The target, an ArsR-family transcriptional regulator from bacteria: MSTAARALPHPDLVDVDLPQVLFALSDPTRLHLVRELDAQGPLSVAQCQAAGGDVPKSTFSHHLRTLREAGLIWSIPDGRRRTIELRRDDVDHRFPGLLAAVLATGRGGATAPDLPDLTPAPSRSASTVRATS

The starting design, an 80-residue minibinder: GKDDDDDEDLIKELERFAEEVLEAISKSKDPNMRLLAELLRALYEAFIKSPKRSSEEIREFREFLKQFRAEIRRQISDDD

Computed backbone of the complex, before any changes:
């Protein structure tokens, strides 16, 4: 019997375009979940569901899947539970400044001086650091 | 080397294009599209107010908005 919790696929952010990320954040529940993960760090699925309010479990699972497929969260087995974590470093690397601008919505917009670099990154797989040219 | 007029024209084109995209999203009846417009407006305002805008960054932001409009059209079709 597999005691390893179900490993889920997570995209490489080089394969994710910025519009897909914005569409994933364009739901009040998903945006709120990302804000909670940003503020509190890793949360259990139960904690995320509590933060998401009074949505059916199947709808909540869909929200987590949408965030995962957009590269915004890790959904990682943690014993018998599952831990959800914001992929902050990956998203900041792929889309510098994006999270800062988006998570400031509802507070008068983004005011950060280091604004998001919205250009699609060149291929950023494992070879990004090897270019010496 | 391009003329500075080309960069100014790119900025004006970007502003018109960004407003068109935001307006189209804001007209949607889908509440998620209205939230999307709020997010995109935040990014656009942060980009426009940045003192570090280069002509290359302006062109790249325009390409992003173009891809965004295409993706919006795709998402609307999928919701049907």
């Amino acid at each position: 019997m597999s005691t390893a919790a179900r490993a889920l696929p997570h995209p490489d952010l080089v394969d994710v375009d910025l519009p897909q990320v914005l569409f994933a954040l364009s739901d009040p529940t998903r945006l709120h979940l990302v804000r909670e993960l940003d503020a509190q760090g890793p949360l259990s699925v139960a904690q995320c569901q509590a933060a998401g309010g009074d949505v059916p479990k199947s709808t909540f699972s869909h929200h987590l899947r949408t965030l995962r497929e957009a590269g915004l969260i890790w959904s990682i087995p943690d014993g018998r539970r599952r831990t959800i974590e914001l992929r902050r470093d990956d998203v900041d690397h792929r889309f510098p400044g994006l999270l800062a601008a988006v998570l400031a919505t509802g507070r008068g917009g983004a005011t950060a001086p280091d604004l998001p670099d919205l250009t699609p990154a060149p291929s950023r797989s494992a070879s990004t650091v090897r270019a010496t040219s | 080397g391009k003329d500075d007029d080309d960069d100014e024209d790119l900025i004006k084109e970007l502003e018109r294009f960004a407003e068109e995209v935001l307006e189209a999203i804001s007209k949607s009846k889908d509440p998620n599209m209205r939230l999307l417009a709020e997010l995109l407006r935040a990014l656009y305002e942060a980009f426009i107010k940045s003192p570090k805008r280069s002509s290359e960054e302006i062109r790249e932001f325009r390409e992003f908005l173009k891809q965004f409009r295409a993706e919006i059209r795709r998402q609307i079709s999928d919701d049907d």

The site is a largely hydrophobic surface around target Leu18, Pro19, Leu22, Phe23 and Leu25, extending over the Ser26–Asp27 loop and toward Leu98, Val102, Leu115 and Leu118. The binder lays its second and third helices across it.

Nothing here is measured in a lab: structures and outcomes alike are computed. Each mutant carries swaps in the binder and is compared with the parent, the best design so far.

Q: Do phenylalanine 61 to glutamine and phenylalanine 68 to valine improve or worsen predicted binding? In helix 3, Phe61 rests on target Leu118, and Phe68 on target Pro19 and Leu22.

A: They worsen it in the prediction, and no reliable pose emerges. Lost hydrophobic surface may be responsible, but neither swap is isolated.

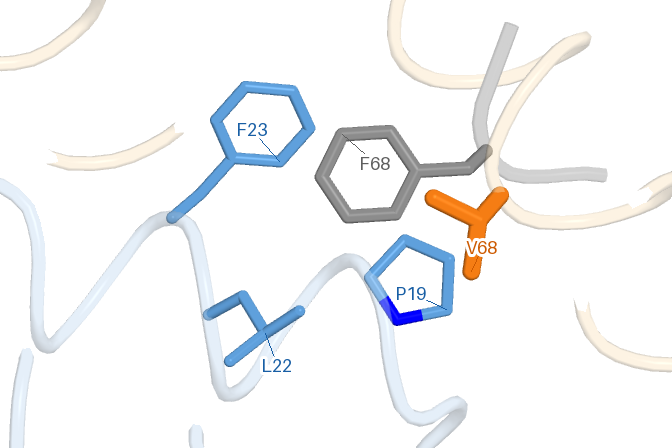
Phenylalanine 68 to valine, with the old side chain gray, the new one orange, and target Pro19, Leu22 and Phe23 blue. Each close-up shows one of several predicted models, with close polar atoms joined by dashes; the discussion ignores those that don't recur across predictions.

Q: Is the mutant with leucine 35 to serine and glutamine 67 to histidine predicted to bind less well than the parent? Leu35 in helix 2 covers target Ser26, Asp27, Pro28 and Leu31; Gln67 in helix 3 grazes target Pro19 and Pro120.

A: Yes, far less well in the prediction, with placement uncertain. Small, polar serine probably cannot fill leucine's space, though histidine may contribute.

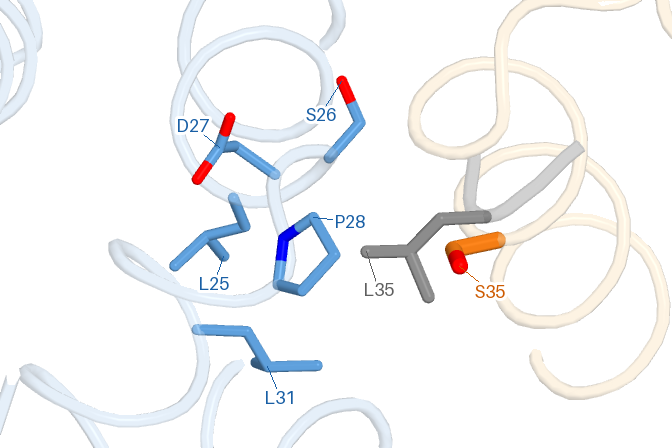
Leucine 35 to serine beside target Ser26, Asp27, Pro28 and Leu31.

Q: Suppose leucine 36 goes to arginine: what happens? This helix 2 residue sits against target Leu22, Phe23 and Ser26.

A: Predicted binding decreases sharply, leaving no dependable pose. Burying a charge against leucine and phenylalanine is likely costly.

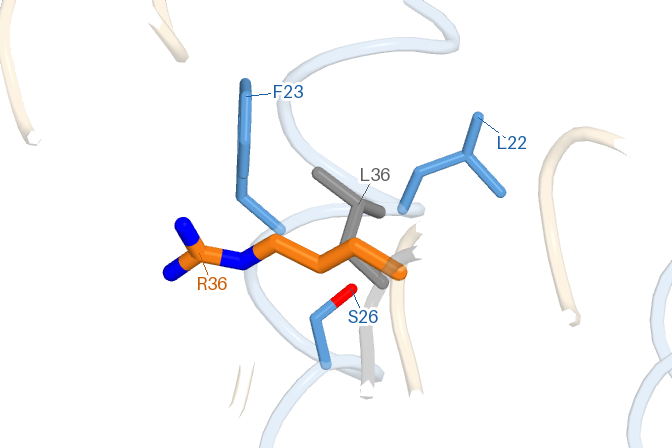
Leucine 36 to arginine beside target Leu22, Phe23 and Ser26.

Q: Would glutamate 38 to serine with leucine 43 to methionine raise or lower modelled binding? In helix 2, Glu38 has no consistent partner, while Leu43 meets target Leu22, Leu98, Val102 and Leu118.

A: They are expected to lower it greatly, and the pose is unresolved. Flexible methionine may fit less snugly than leucine, or serine may weaken the helix.

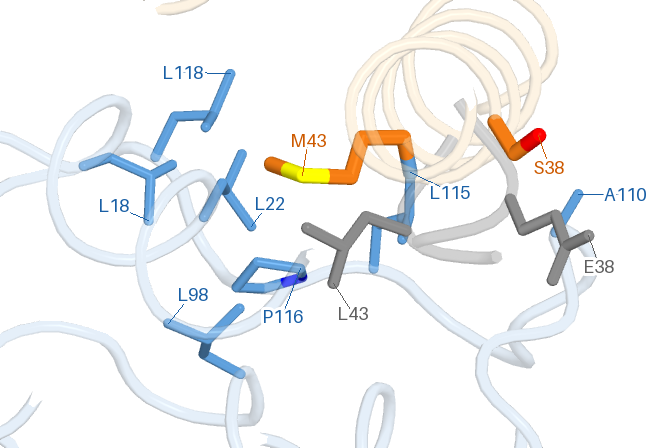
Leucine 43 to methionine and glutamate 38 to serine, with target Leu22, Leu98 and Leu118.

Q: What is the outcome of methionine 33 to phenylalanine? Met33, early in helix 2, only brushes target Phe23.

A: A reduction in predicted binding, without a trustworthy pose. A rigid ring may be hard to accommodate at this edge.

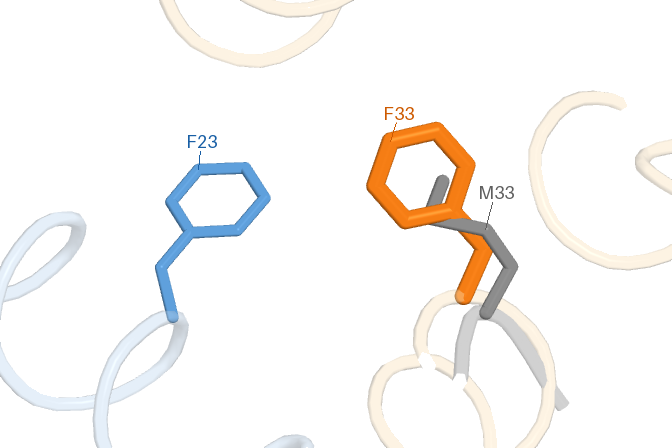
Methionine 33 to phenylalanine near target Phe23.

Q: Do leucine 35 to arginine and isoleucine 72 to tyrosine help or hurt? Leu35 lies over the target's Ser26–Asp27 loop, and Ile72 in helix 3 touches target Phe23.

A: They hurt predicted binding badly, and placement becomes unclear. Both put larger, more polar groups where compact hydrocarbons sit, so either could disrupt packing.

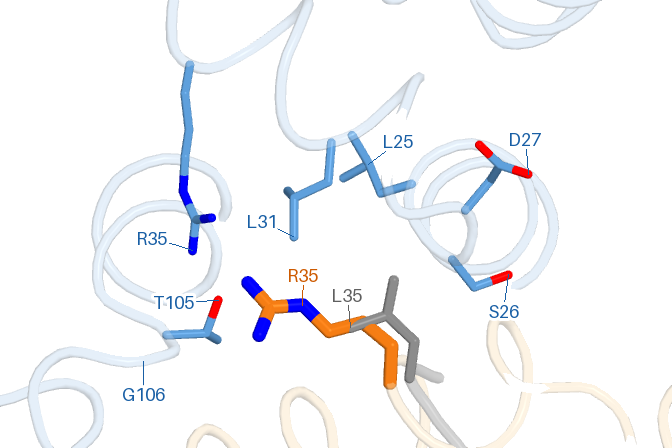
Leucine 35 to arginine with target Leu25, Ser26, Asp27 and Leu31.

Q: Is the mutant with leucine 43 to lysine and glutamate 71 to lysine expected to bind less well? Leu43 faces the target's cluster around Leu22 and Leu98; Glu71 in helix 3 lies along target Pro19 and Phe23.

A: Yes, modelled binding is far weaker, with no settled pose. A charge among leucines is a plausible cause, although the charge reversal at 71 may also matter.

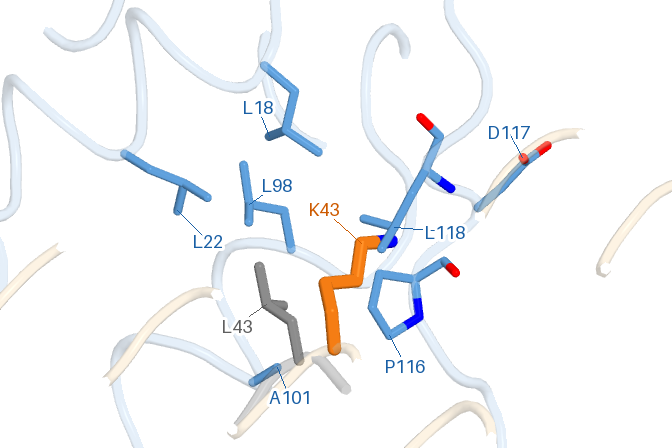
Leucine 43 to lysine among target Leu18, Leu22, Leu98 and Leu118.

Q: What happens if glutamate 60 goes to asparagine? Glu60 in helix 3 makes only glancing contact with target Thr119.

A: Predicted binding decreases, and the pose is uncertain. That faint contact does not explain it; the lost charge or asparagine's poorer helix-forming tendency might.

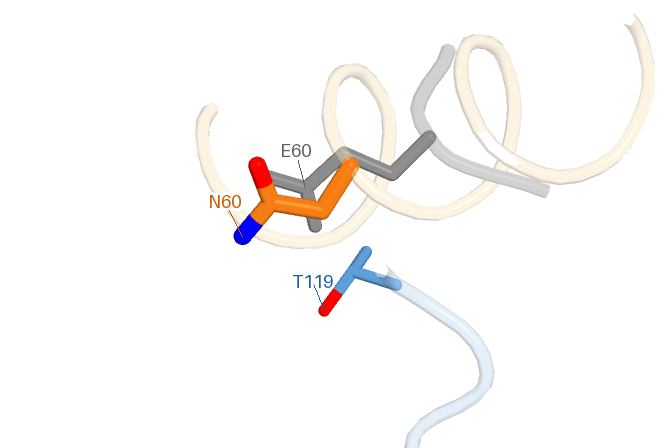
Glutamate 60 to asparagine near target Thr119.

Q: Would phenylalanine 68 to leucine be expected to raise or lower binding? The ring presses on target Pro19 and Leu22.

A: It raises predicted binding greatly, and this mutant becomes the parent. The binder shifts, setting Leu68 against target Pro19 and Phe23. Leucine probably keeps the contact hydrophobic while letting the helices seat better. The earlier valine is shorter and less suited to helices, but comes paired with another swap.

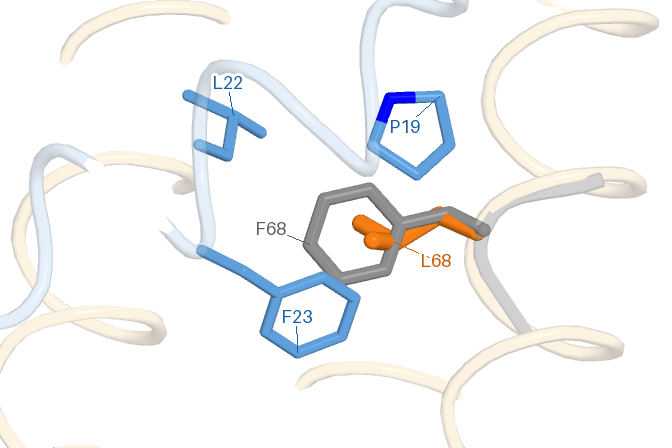
Phenylalanine 68 to leucine beside target Pro19, Leu22 and Phe23.

Q: What comes of leucine 35 to phenylalanine? Leu35 still nestles against target Ser26, Asp27, Pro28 and Leu31.

A: A large reduction in computed binding, with no reliable placement. Hydrophobicity alone seems insufficient here, and the ring may be too bulky.

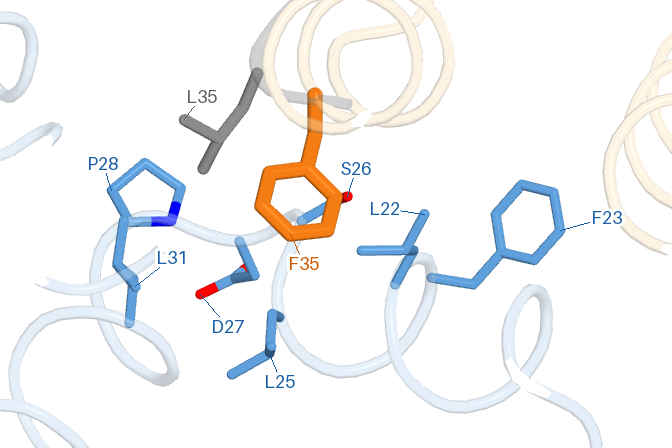
Leucine 35 to phenylalanine beside target Ser26, Asp27, Pro28 and Leu31.

Q: Do glutamate 38 to tryptophan and leucine 43 to isoleucine improve or worsen computed binding? In this parent, Glu38 skims target Thr105 and Leu43 contacts target Leu98.

A: They worsen it greatly in the prediction, leaving the pose in doubt. Tryptophan may crowd the rim, or isoleucine's branching near the backbone may spoil the fit.

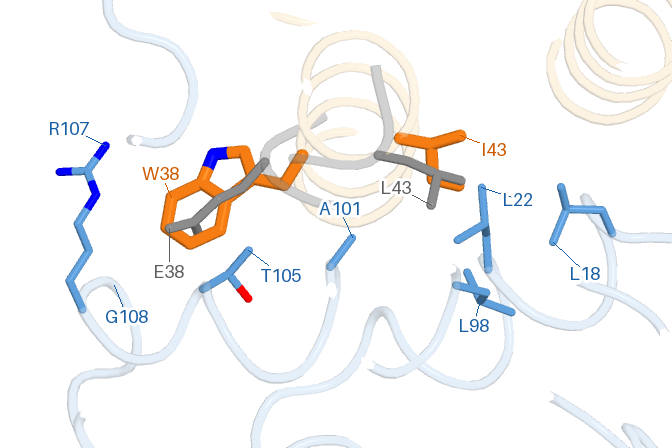
Glutamate 38 to tryptophan and leucine 43 to isoleucine, with target Leu98, Ala101 and Thr105.

Q: Is the leucine 39 to tyrosine mutant predicted to bind less well than the parent? Leu39 in helix 2 sits among target Leu25, Val102 and Thr105.

A: Yes, predicted binding falls steeply, and no clear pose remains. The space is probably too tight for a ring tipped with a hydroxyl.

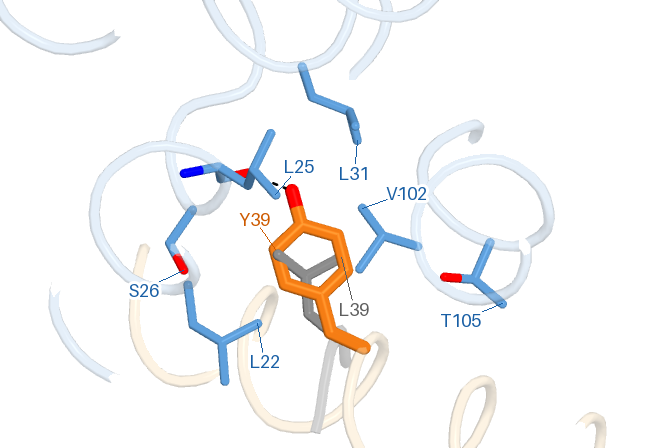
Leucine 39 to tyrosine among target Leu25, Val102 and Thr105.

Q: Suppose phenylalanine 64 goes to tyrosine and leucine 68 to lysine: what follows? Phe64 in helix 3 touches target Leu18, Pro19 and Leu22; Leu68 touches target Pro19 and Phe23.

A: Modelled binding decreases heavily, with placement unresolved. Lysine likely undoes leucine's useful packing, though tyrosine's share is unknown.

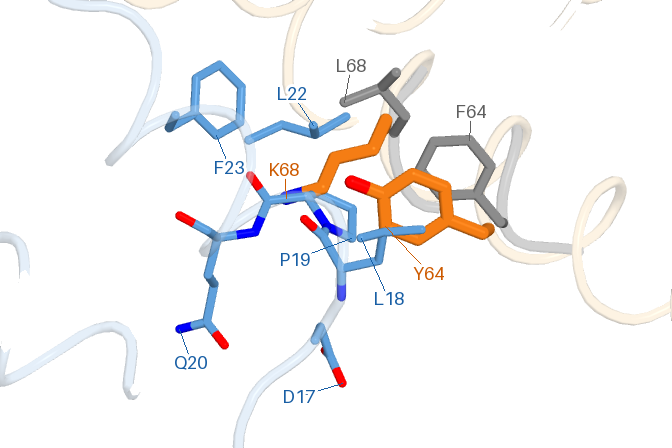
Phenylalanine 64 to tyrosine and leucine 68 to lysine, with target Leu18, Pro19, Leu22 and Phe23.

Q: Would arginine 41 to glutamine with lysine 49 to glutamate be expected to raise or lower binding? Neither helix 2 residue consistently reaches the target.

A: They lower predicted binding. In a shifted pose, Gln41 hydrogen-bonds to the backbone of target Asp117, and Glu49 forms a salt bridge with target Arg124. These gains do not explain the decline, and they show that added contacts need not improve a design.

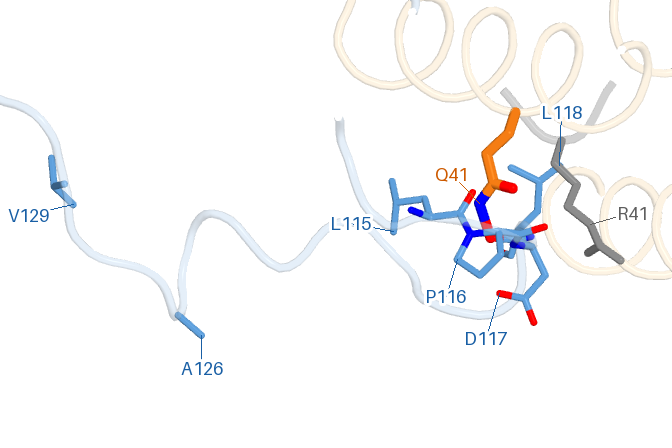
Arginine 41 to glutamine near target Pro116, Asp117 and Leu118.

Q: What is the outcome of leucine 36 to methionine with glutamate 38 to serine? Leu36 rests on target Leu22 and Phe23, while Glu38 just reaches target Thr105.

A: A large predicted loss of binding, without a dependable pose. Serine 38 again accompanies a leucine-to-methionine swap, so looser packing and a weakened helix both remain possible.

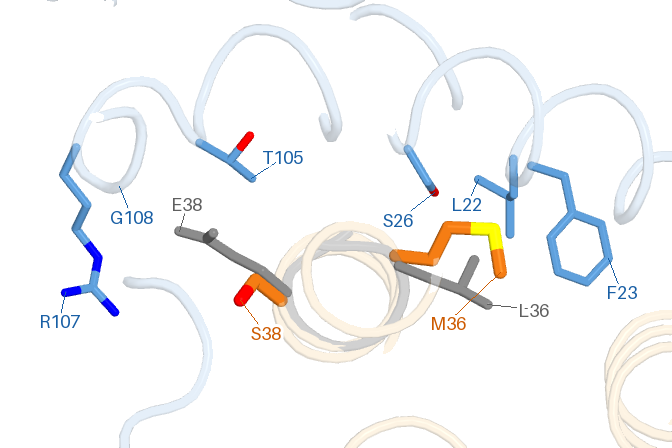
Leucine 36 to methionine and glutamate 38 to serine, with target Leu22, Phe23 and Thr105.

Q: Does glutamate 15 to arginine improve or worsen modelled binding? Glu15 lies in helix 1, with no lasting target contact.

A: It improves predicted binding and joins Leu68 in the parent. Arg15 leans on target Leu118, perhaps through its long hydrocarbon stem. The pose shifts, parting binder Met33 and Gln75 from target Phe23, and binder Leu68 from target Pro19, so the new contact may not be the whole reason.

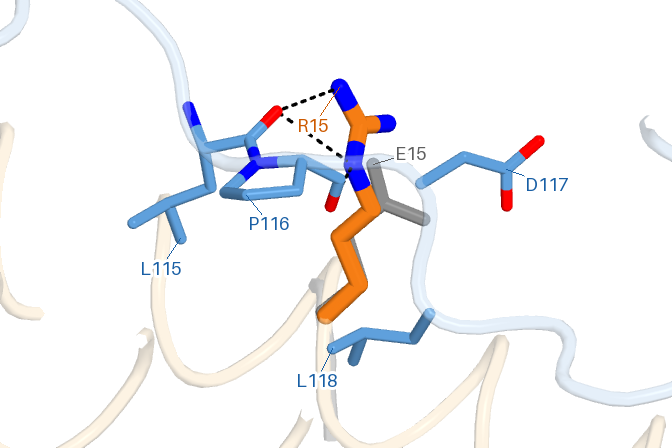
Glutamate 15 to arginine near target Leu115, Pro116, Asp117 and Leu118.

Q: Is the glutamine 67 to methionine mutant expected to bind less well? Gln67 lightly touches target Asp17 and Pro19.

A: Yes, far less well as modelled, with no firm pose. Such slight contacts do not account for this, though the exposed edge may prefer a polar residue.

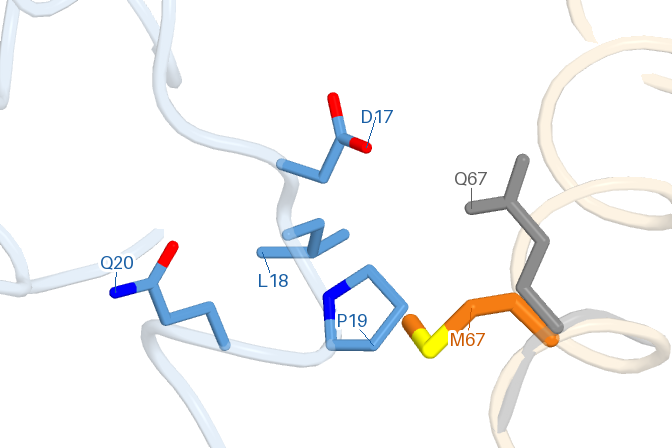
Glutamine 67 to methionine near target Asp17 and Pro19.

Q: What happens with serine 26 to arginine and phenylalanine 64 to glutamine? The binder's Ser26, in helix 1, has no regular target partner; Phe64 covers target Leu18, Pro19 and Leu22.

A: Predicted binding increases, and both swaps are kept. Arg26 finds no steady partner, but Gln64 lies against target Asp17 and Leu18 and hydrogen-bonds to the Leu18 backbone. As the binder shifts, its Glu60 forms a salt bridge with target Arg94, Phe61 meets target Leu18, Leu68 regains target Pro19, and Leu43 leaves target Leu22. Glutamine's amide plausibly suits this exposed backbone, though Arg26 may contribute.

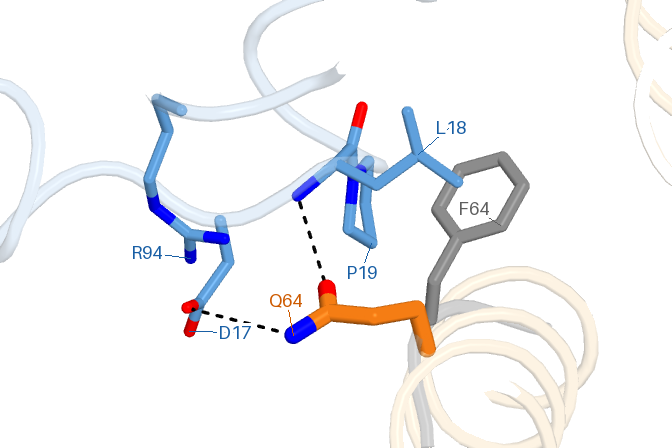
Phenylalanine 64 to glutamine with target Asp17, Leu18, Pro19 and Arg94.

The best design carries Arg15, Arg26, Gln64 and Leu68, and is predicted to bind far better than the start, with a confidently modelled interface: GKDDDDDEDLIKELRRFAEEVLEAIRKSKDPNMRLLAELLRALYEAFIKSPKRSSEEIREFREQLKQLRAEIRRQISDDD

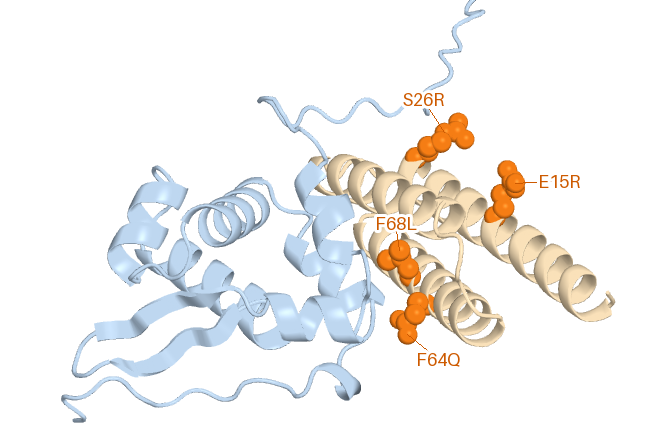
The final complex, with the target pale blue, the binder pale orange, and side chains that differ from the start as orange spheres.

Against this target, the predictions favor leucines at binder positions 35, 36, 39 and 43, covering the target from Leu18 to Leu31 and reaching its Leu98 and Val102. Single swaps support the first three, while position 43 changes only in pairs. Binder Asn32 adds a hydrogen bond to the backbone of target Ser26.

On helix 3, they favor leucine at 68, which surrounds target Phe23 together with binder Glu71, Ile72 and Gln75. Beside it they favor a polar edge: glutamate at 60 for target Arg94, glutamine at 64 for the target's Leu18 backbone, and glutamine retained at 67. Arginine at 15 is also favored, although its contact does not persist in the final interface.

The predictions disfavor aromatic rings at binder positions 33, 35 and 39, and a buried charge at 36. With less certainty, because the swaps are paired, they also argue against lysine at 43 or 68 and against replacing Glu38. The preferred surface is a closely fitted leucine core with polar partners along its rim.